# Antibody Fv variants against putative oocyte-secreted protein 1 homolog

Target, putative oocyte-secreted protein 1 homolog: MKTILGFKGLFYLHSLIWTCAGDWSAIQVHCTQFWFFARIKPTIFYNLYVNPDEVFLGDGCHVTHVLPNVYYEFFYHPHDCGIVTQPLQEVLLLKTKIRYISRDSTVRSEMPLSCVVHKQKCQ

Starting Fv: VH: QVQLQQSGPRLVRPSQTLSLTCAISGDSVSSKTALWSWIRQSPSRGLEWLGRTFLGQKWRNDYAVSVKSRITVNPDTSRNQFTLQLNSVTPEDTALYYCARLYVRDFIFAFDYWGQGTLVTVSS VL: QSALTQPASVSGSPGQSITISCTGTSSNIGRVDTVSWYQQHPDKAPKVLLYDVSKRPSGVSSRFSGSKSGNTASLTISGLQAEDQADYHCSSFSIESPNVFGGGTKLTVL

Predicted structure:
């Protein structure tokens, strides 16, 4: 694992992916105007190892695929899950969150999530 | 093993509706990792994606702009199948029609299973 | 009319390597990794060869490899065999359309 993050040539892919703050290696997001895809590690929330039935996208969307002990995946339409669409200059910003709710409902946590879509020629 | 079996008429008159059915075995039309798609092929246009249906939080459809005003793709959960309806056909709709599964698990975005194909001729 | 451009035909002799290109835009090739390739023999449905630019499904020979540079994706077939004679199609999920296909490439094995 490379740990050298000196300033130099850091490139943000403005048209495809923006992630929320925190451990960005624990979350991957891809989206277009036609689909929203997120992949998270079970360790995304500090001091927790979440189970697939304890984590949700947005307003209650379940994990769509489990890679045991590696990743959980969410695949939905951008209009699903209460995902908020915010048009900006040349892009479309999709905003949502990952929610943790323990099985006994006593522990809850949230992590904001966003994804940038370049929408050329839509206007 | 997943199999897609197509059925439907092979000859359709202009201005009528083209209807095809794709029966699924080895998977469910309600799968959360699949988008159920229709693709057609002609010598002049090659492969052309037409549209799809899939179950997200609820049933969703996406259609190609070229046919959006004329196409409907519907799931049938009781028979584990999905259908294509293309209204107001013309001879330019003559093509080999395929149903296909777009698989979206583990960052796999590929049409991994295809039906056998149905050559539909639109002619008087 | 195809959103992705492929050569209409390529040819090679048994044992050679050939490459088929698929050129698009930054929105449908350059900035996405959702590029796939399909092999289609006469009178048969397409069969997936590669997905995610370069990954092979189970059962696909390691003679098939893929890459992407700029706005061009490439399929390379090494150790060309007679059974490789077929049509080859590229596809991507573009930002402006759910799916696009290339026009297809006929490979002739000499």

The site spanned target strands bearing Trp35, Phe37, His65 and Phe75, with loops contributing Phe34, His77 and Asp80. All structures and binding effects came from computation, not measurement. Binder residues are labelled heavy or light, and numbering is sequential along each chain.

## CDR-L3 at target Phe34 and Trp35

Step 1 made light Phe93Val, replacing a ring that lay against target Trp35. After this mutation, predicted affinity was about level with the starting design, which remained the running best. The valine touched target Thr32 and Trp35, suggesting that the ring was dispensable.

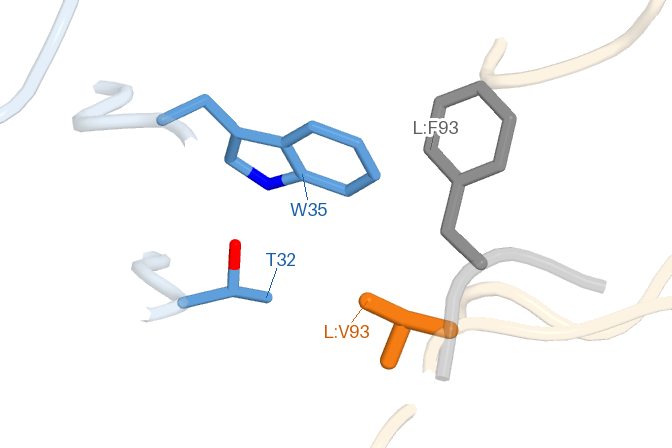
Light Phe93Val, with the old side chain in gray, the new one in orange, and target Thr32 and Trp35 in blue. Only one of the repeated predictions is pictured each time, with dashes for its possible hydrogen bonds; the text follows the consensus of the predictions, so the two can differ.

Step 2 paired light Glu96Asp with light Pro98Arg. The glutamate had grazed target Gln33, Phe34 and Gln120, while the proline rested on Phe34. The variant was predicted to bind far less readily and was dropped. It could not be placed reliably on the target, leaving the cause unresolved.

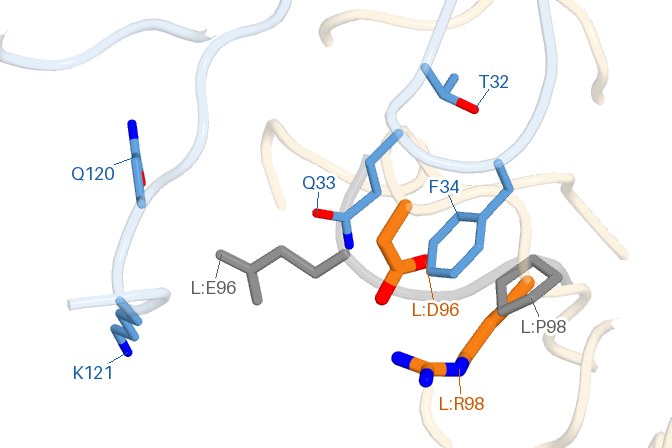
Light Glu96Asp and Pro98Arg, overlaid on the earlier pose near target Gln33, Phe34 and Gln120.

Step 3 introduced light Ser97Glu where the serine just reached target Phe34. When it went in, predicted affinity rose, and the variant became the running best. The glutamate made the same marginal contact, so the contacts did not explain the gain.

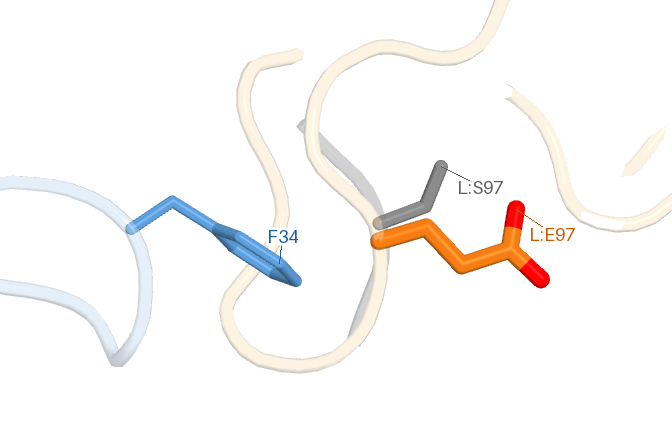
Light Ser97Glu beside target Phe34.

## Heavy-chain loops across the target strands

Step 4 combined heavy Phe54Tyr and heavy Arg105Gly. The phenylalanine had touched target Phe75 and His77, and the arginine had lain against target His65 and hydrogen-bonded to it. After these mutations, the binder showed a large gain in predicted affinity, and both were carried forward.

The tyrosine kept only the target Phe75 contact, and the glycine scarcely reached target His65 and Glu73. Heavy Phe107 traded target Arg39 for Trp35. Glycine may have let CDR-H3 settle differently, but neither mutation was tested alone.

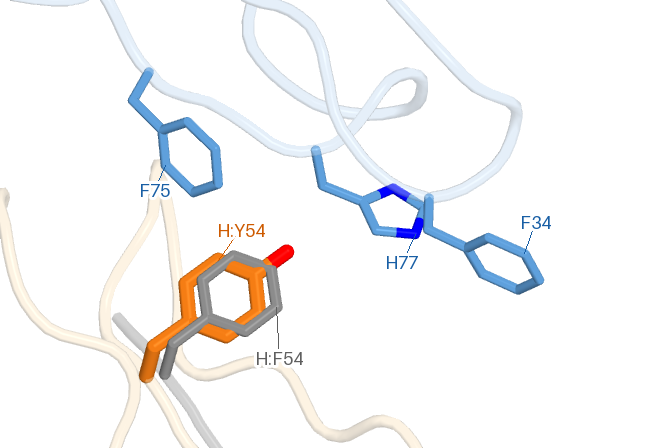
Heavy Phe54Tyr with target Phe34, Phe75 and His77.

Step 5 made heavy Lys32Leu and heavy Gln57Tyr. The lysine had rested on target Thr64, while the glutamine hydrogen-bonded to target Asp59 and, through backbone atoms, to Asp80 and Cys81. Predicted binding was now far weaker, and the pair was set aside. The leucine still touched target Thr64, and the tyrosine met target Cys61, Tyr76 and Asp80 without those hydrogen bonds. Losing that polar network was the likelier cause.

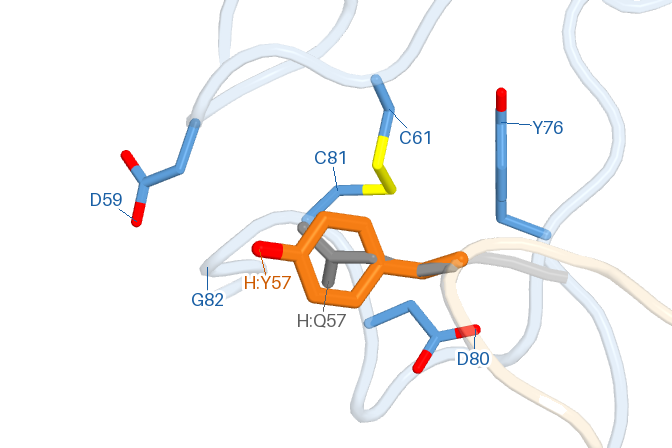
Heavy Gln57Tyr among target Asp59, Cys61, Tyr76, Asp80 and Cys81.

Step 6 joined heavy Phe107Asn with light Glu96Trp. The phenylalanine had nestled against target His30, Trp35 and Phe37, whereas the glutamate was peripheral. With both in place, modelled affinity fell sharply, and neither was kept. Each new residue made a backbone hydrogen bond, but the asparagine retained only target Phe37 of the three rings. The bonds probably could not replace the lost aromatic packing, although the bulky tryptophan may also have cost something.

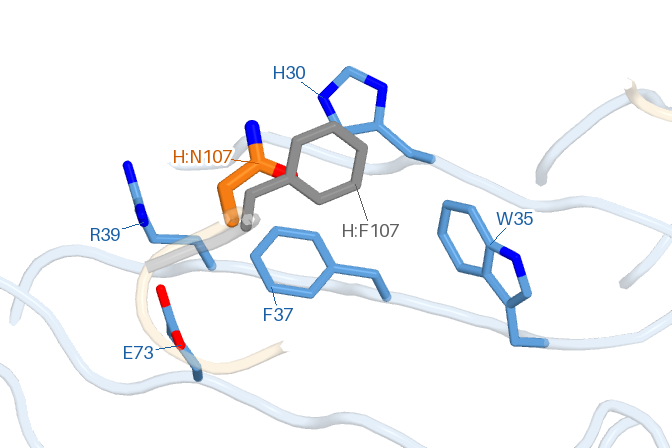
Heavy Phe107Asn with target His30, Trp35, Phe37, Arg39 and Glu73.

## CDR-L3 between target Trp35 and Gln120

Step 7 made light Phe93Glu and light Glu96Leu. By then the phenylalanine had no stable target contact, and the glutamate still only skimmed target Gln33, Phe34 and Gln120. After the two mutations, the binder gained predicted affinity and became the running best.

Light Glu93 hydrogen-bonded to target Trp35, whose indole NH is a natural donor for a carboxylate, and light Leu96 settled against target Gln120. Either new contact could have contributed.

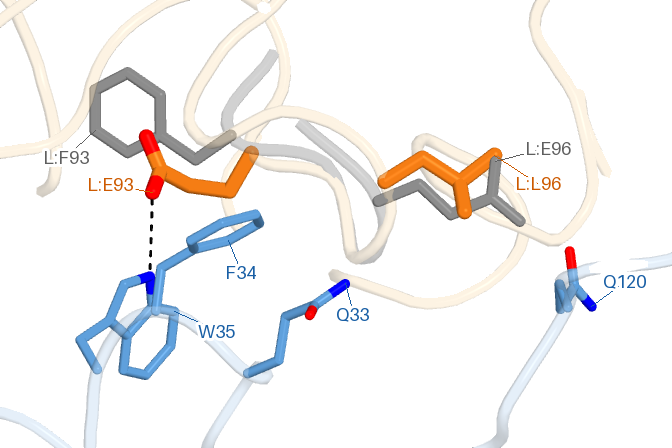
Light Glu96Leu and Phe93Glu with target Gln33, Phe34, Trp35 and Gln120.

Step 8 shortened two side chains through light Leu96Val and light Glu97Asp. The leucine had contacted target Gln120, and the glutamate had brushed target Phe34. The variant was expected to bind about as before, so the running best stood. Both new residues touched the target only lightly, while heavy Asp106 gained a salt bridge to target Arg39. Close packing against target Gln120 thus appeared optional.

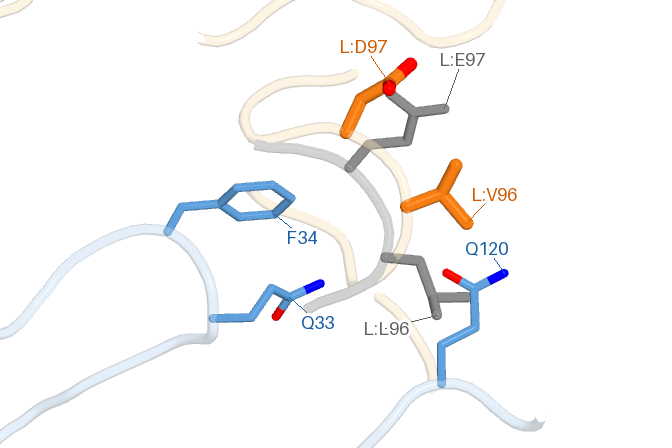
Light Leu96Val and Glu97Asp near target Gln33, Phe34 and Gln120.

## The central strands and the CDR-L1 edge

Step 9 combined heavy Asp106Tyr and light Ser26His. The aspartate had hydrogen-bonded to target His65 and made backbone hydrogen bonds with target Arg39 and Glu73, despite sharing the latter's charge. The serine had just reached target Gln120. When these went in, computed affinity dropped steeply, and the pair was discarded.

The binder shifted position, leaving the tyrosine only grazing target Trp35 and the histidine bonded to the backbone of target Gln89. The small polar aspartate may have helped anchor the earlier pose.

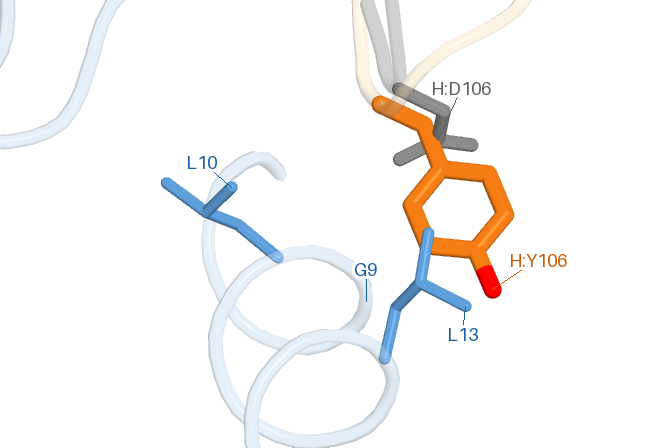
Heavy Asp106Tyr near target Gly9, Leu10 and Leu13, with the earlier binder overlaid on the variant's pose.

Step 10 made heavy Leu35Arg and light Arg31Tyr, replacing residues that lay against target Phe75 and His118, respectively. After these mutations, the binder showed a large loss in predicted affinity, and neither was retained. Heavy Arg35 still reached target Phe75, but heavy Tyr54 no longer did, and light Tyr31 found no lasting partner. A charge in the nonpolar patch, the lost target His118 contact, or both could have been responsible.

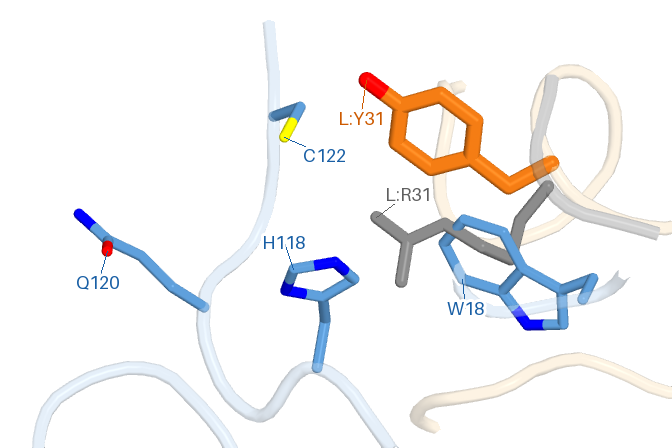
Light Arg31Tyr with target Trp18, His118, Gln120 and Cys122.

Step 11 tested light Ser26Arg alone, at the serine bordering target Gln120. The variant was predicted to bind much as before and was not adopted. The arginine made no persistent contact, consistent with a position on the fringe of the site.

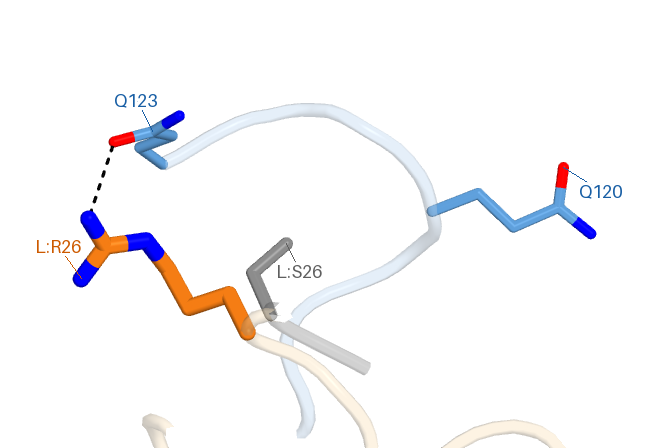
Light Ser26Arg near target Gln120 and Gln123.

## Around target Phe75 and Asp80

Step 12 paired heavy Arg60Asn with heavy Val104Tyr. The arginine had lain on target His77 and formed a salt bridge with Asp80, while the valine touched target Phe75. With both introduced, predicted affinity fell far below the running best. No dependable pose emerged, so a lost salt bridge and crowding by tyrosine remained conjectures.

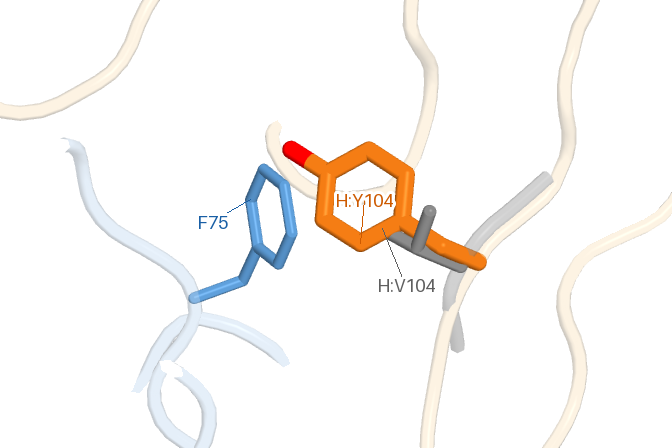
Heavy Val104Tyr, overlaid on the earlier pose beside target Phe75.

Step 13 made heavy Leu35Phe and light Ser94Ile. The leucine had contacted target Phe75, and the serine had skimmed target Thr32 and Phe34. After these mutations, the predicted loss was large, and the running best stayed. The model gave no trustworthy contacts. Together with step 10, the result hinted at limited room around heavy Leu35, though both steps carried a second mutation.

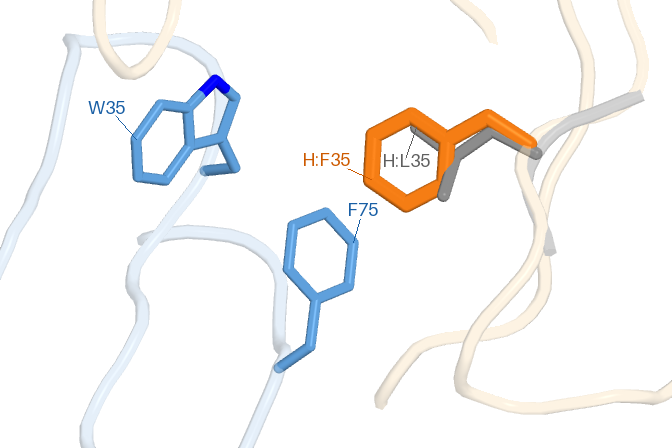
Heavy Leu35Phe, overlaid on the earlier pose near target Trp35 and Phe75.

Step 14 combined heavy Thr33Gln, at a contact with target His65, and heavy Arg60Lys, at the contacts with target His77 and Asp80. The variant was predicted to bind far less readily and was dropped. Its placement was uncertain. Keeping the positive charge did not suffice in this pair, perhaps because arginine's shape or threonine's small size mattered.

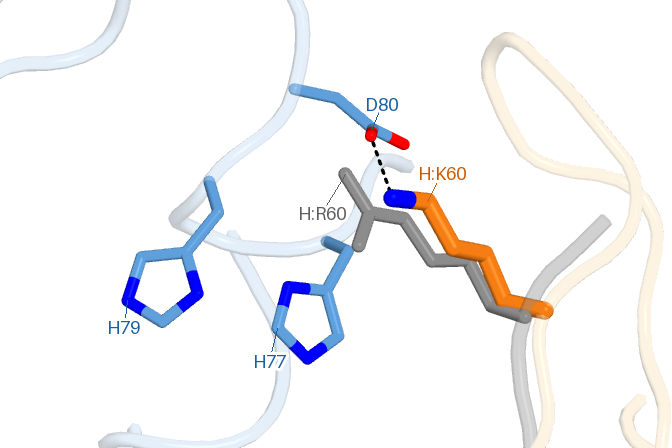
Heavy Arg60Lys with target His77, His79 and Asp80.

## The light chain at target Val117 and His118

Step 15 made light Arg31Lys and light Ile95Val. The arginine had rested on target His118, and the isoleucine on target Thr32 and Val117, with a backbone hydrogen bond to Gln33. When both went in, modelled affinity roughly held, and the running best was unchanged. The lysine preserved its contact, while the valine kept only the hydrogen bond, suggesting that the isoleucine's extra packing added little.

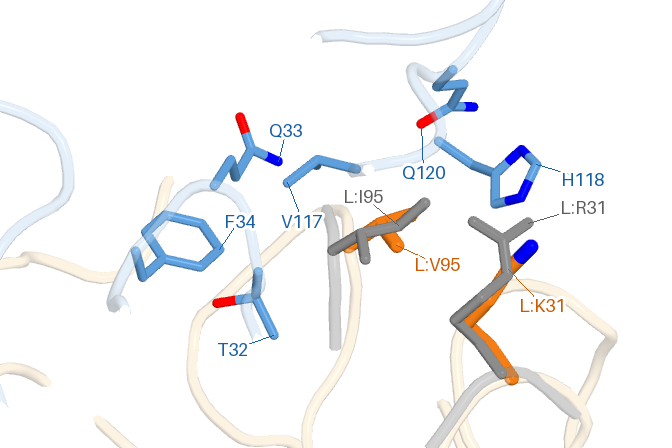
Light Ile95Val and Arg31Lys with target Thr32, Gln33, Val117 and His118.

## The whole interface

The best design overall was that of step 7, carrying heavy Phe54Tyr and Arg105Gly with light Phe93Glu, Glu96Leu and Ser97Glu. It was predicted to bind far better than the start.

Final Fv: VH: QVQLQQSGPRLVRPSQTLSLTCAISGDSVSSKTALWSWIRQSPSRGLEWLGRTYLGQKWRNDYAVSVKSRITVNPDTSRNQFTLQLNSVTPEDTALYYCARLYVGDFIFAFDYWGQGTLVTVSS VL: QSALTQPASVSGSPGQSITISCTGTSSNIGRVDTVSWYQQHPDKAPKVLLYDVSKRPSGVSSRFSGSKSGNTASLTISGLQAEDQADYHCSSESILEPNVFGGGTKLTVL

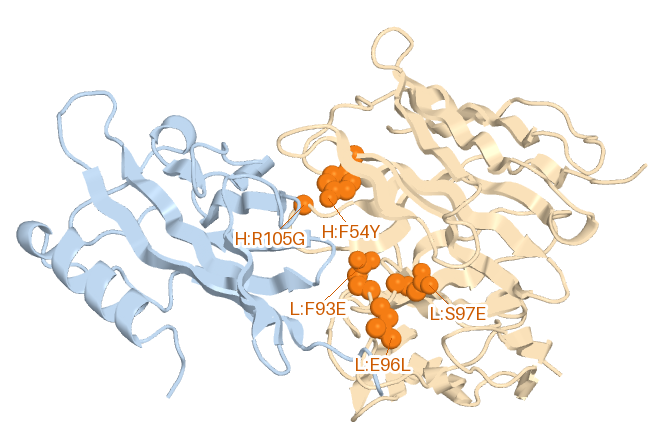
The final complex, with the target in pale blue, the binder in pale orange and side chains differing from the start as orange spheres.

The predictions favored a nonpolar heavy-chain core: aromatic Phe107 and Phe109 around target Trp35, and compact Leu35 and Val104 against target Phe75. Beside it, they favored heavy Gln57 and Asp106 for hydrogen bonding, heavy Arg60 opposite target Asp80, and heavy Tyr54 paired with Gly105. On the light chain, they favored an acidic residue at 97 and Glu93 together with a modest aliphatic residue at 96, while tolerating conservative changes at 31 and 95.

The predictions argued against enlarging heavy Thr33, Leu35 or Val104, putting tyrosine at heavy 57 or 106, removing the heavy Phe107 ring, and replacing heavy Arg60 or light Pro98. Each of these cautions rested on paired mutations, so the share of any single position remained an inference.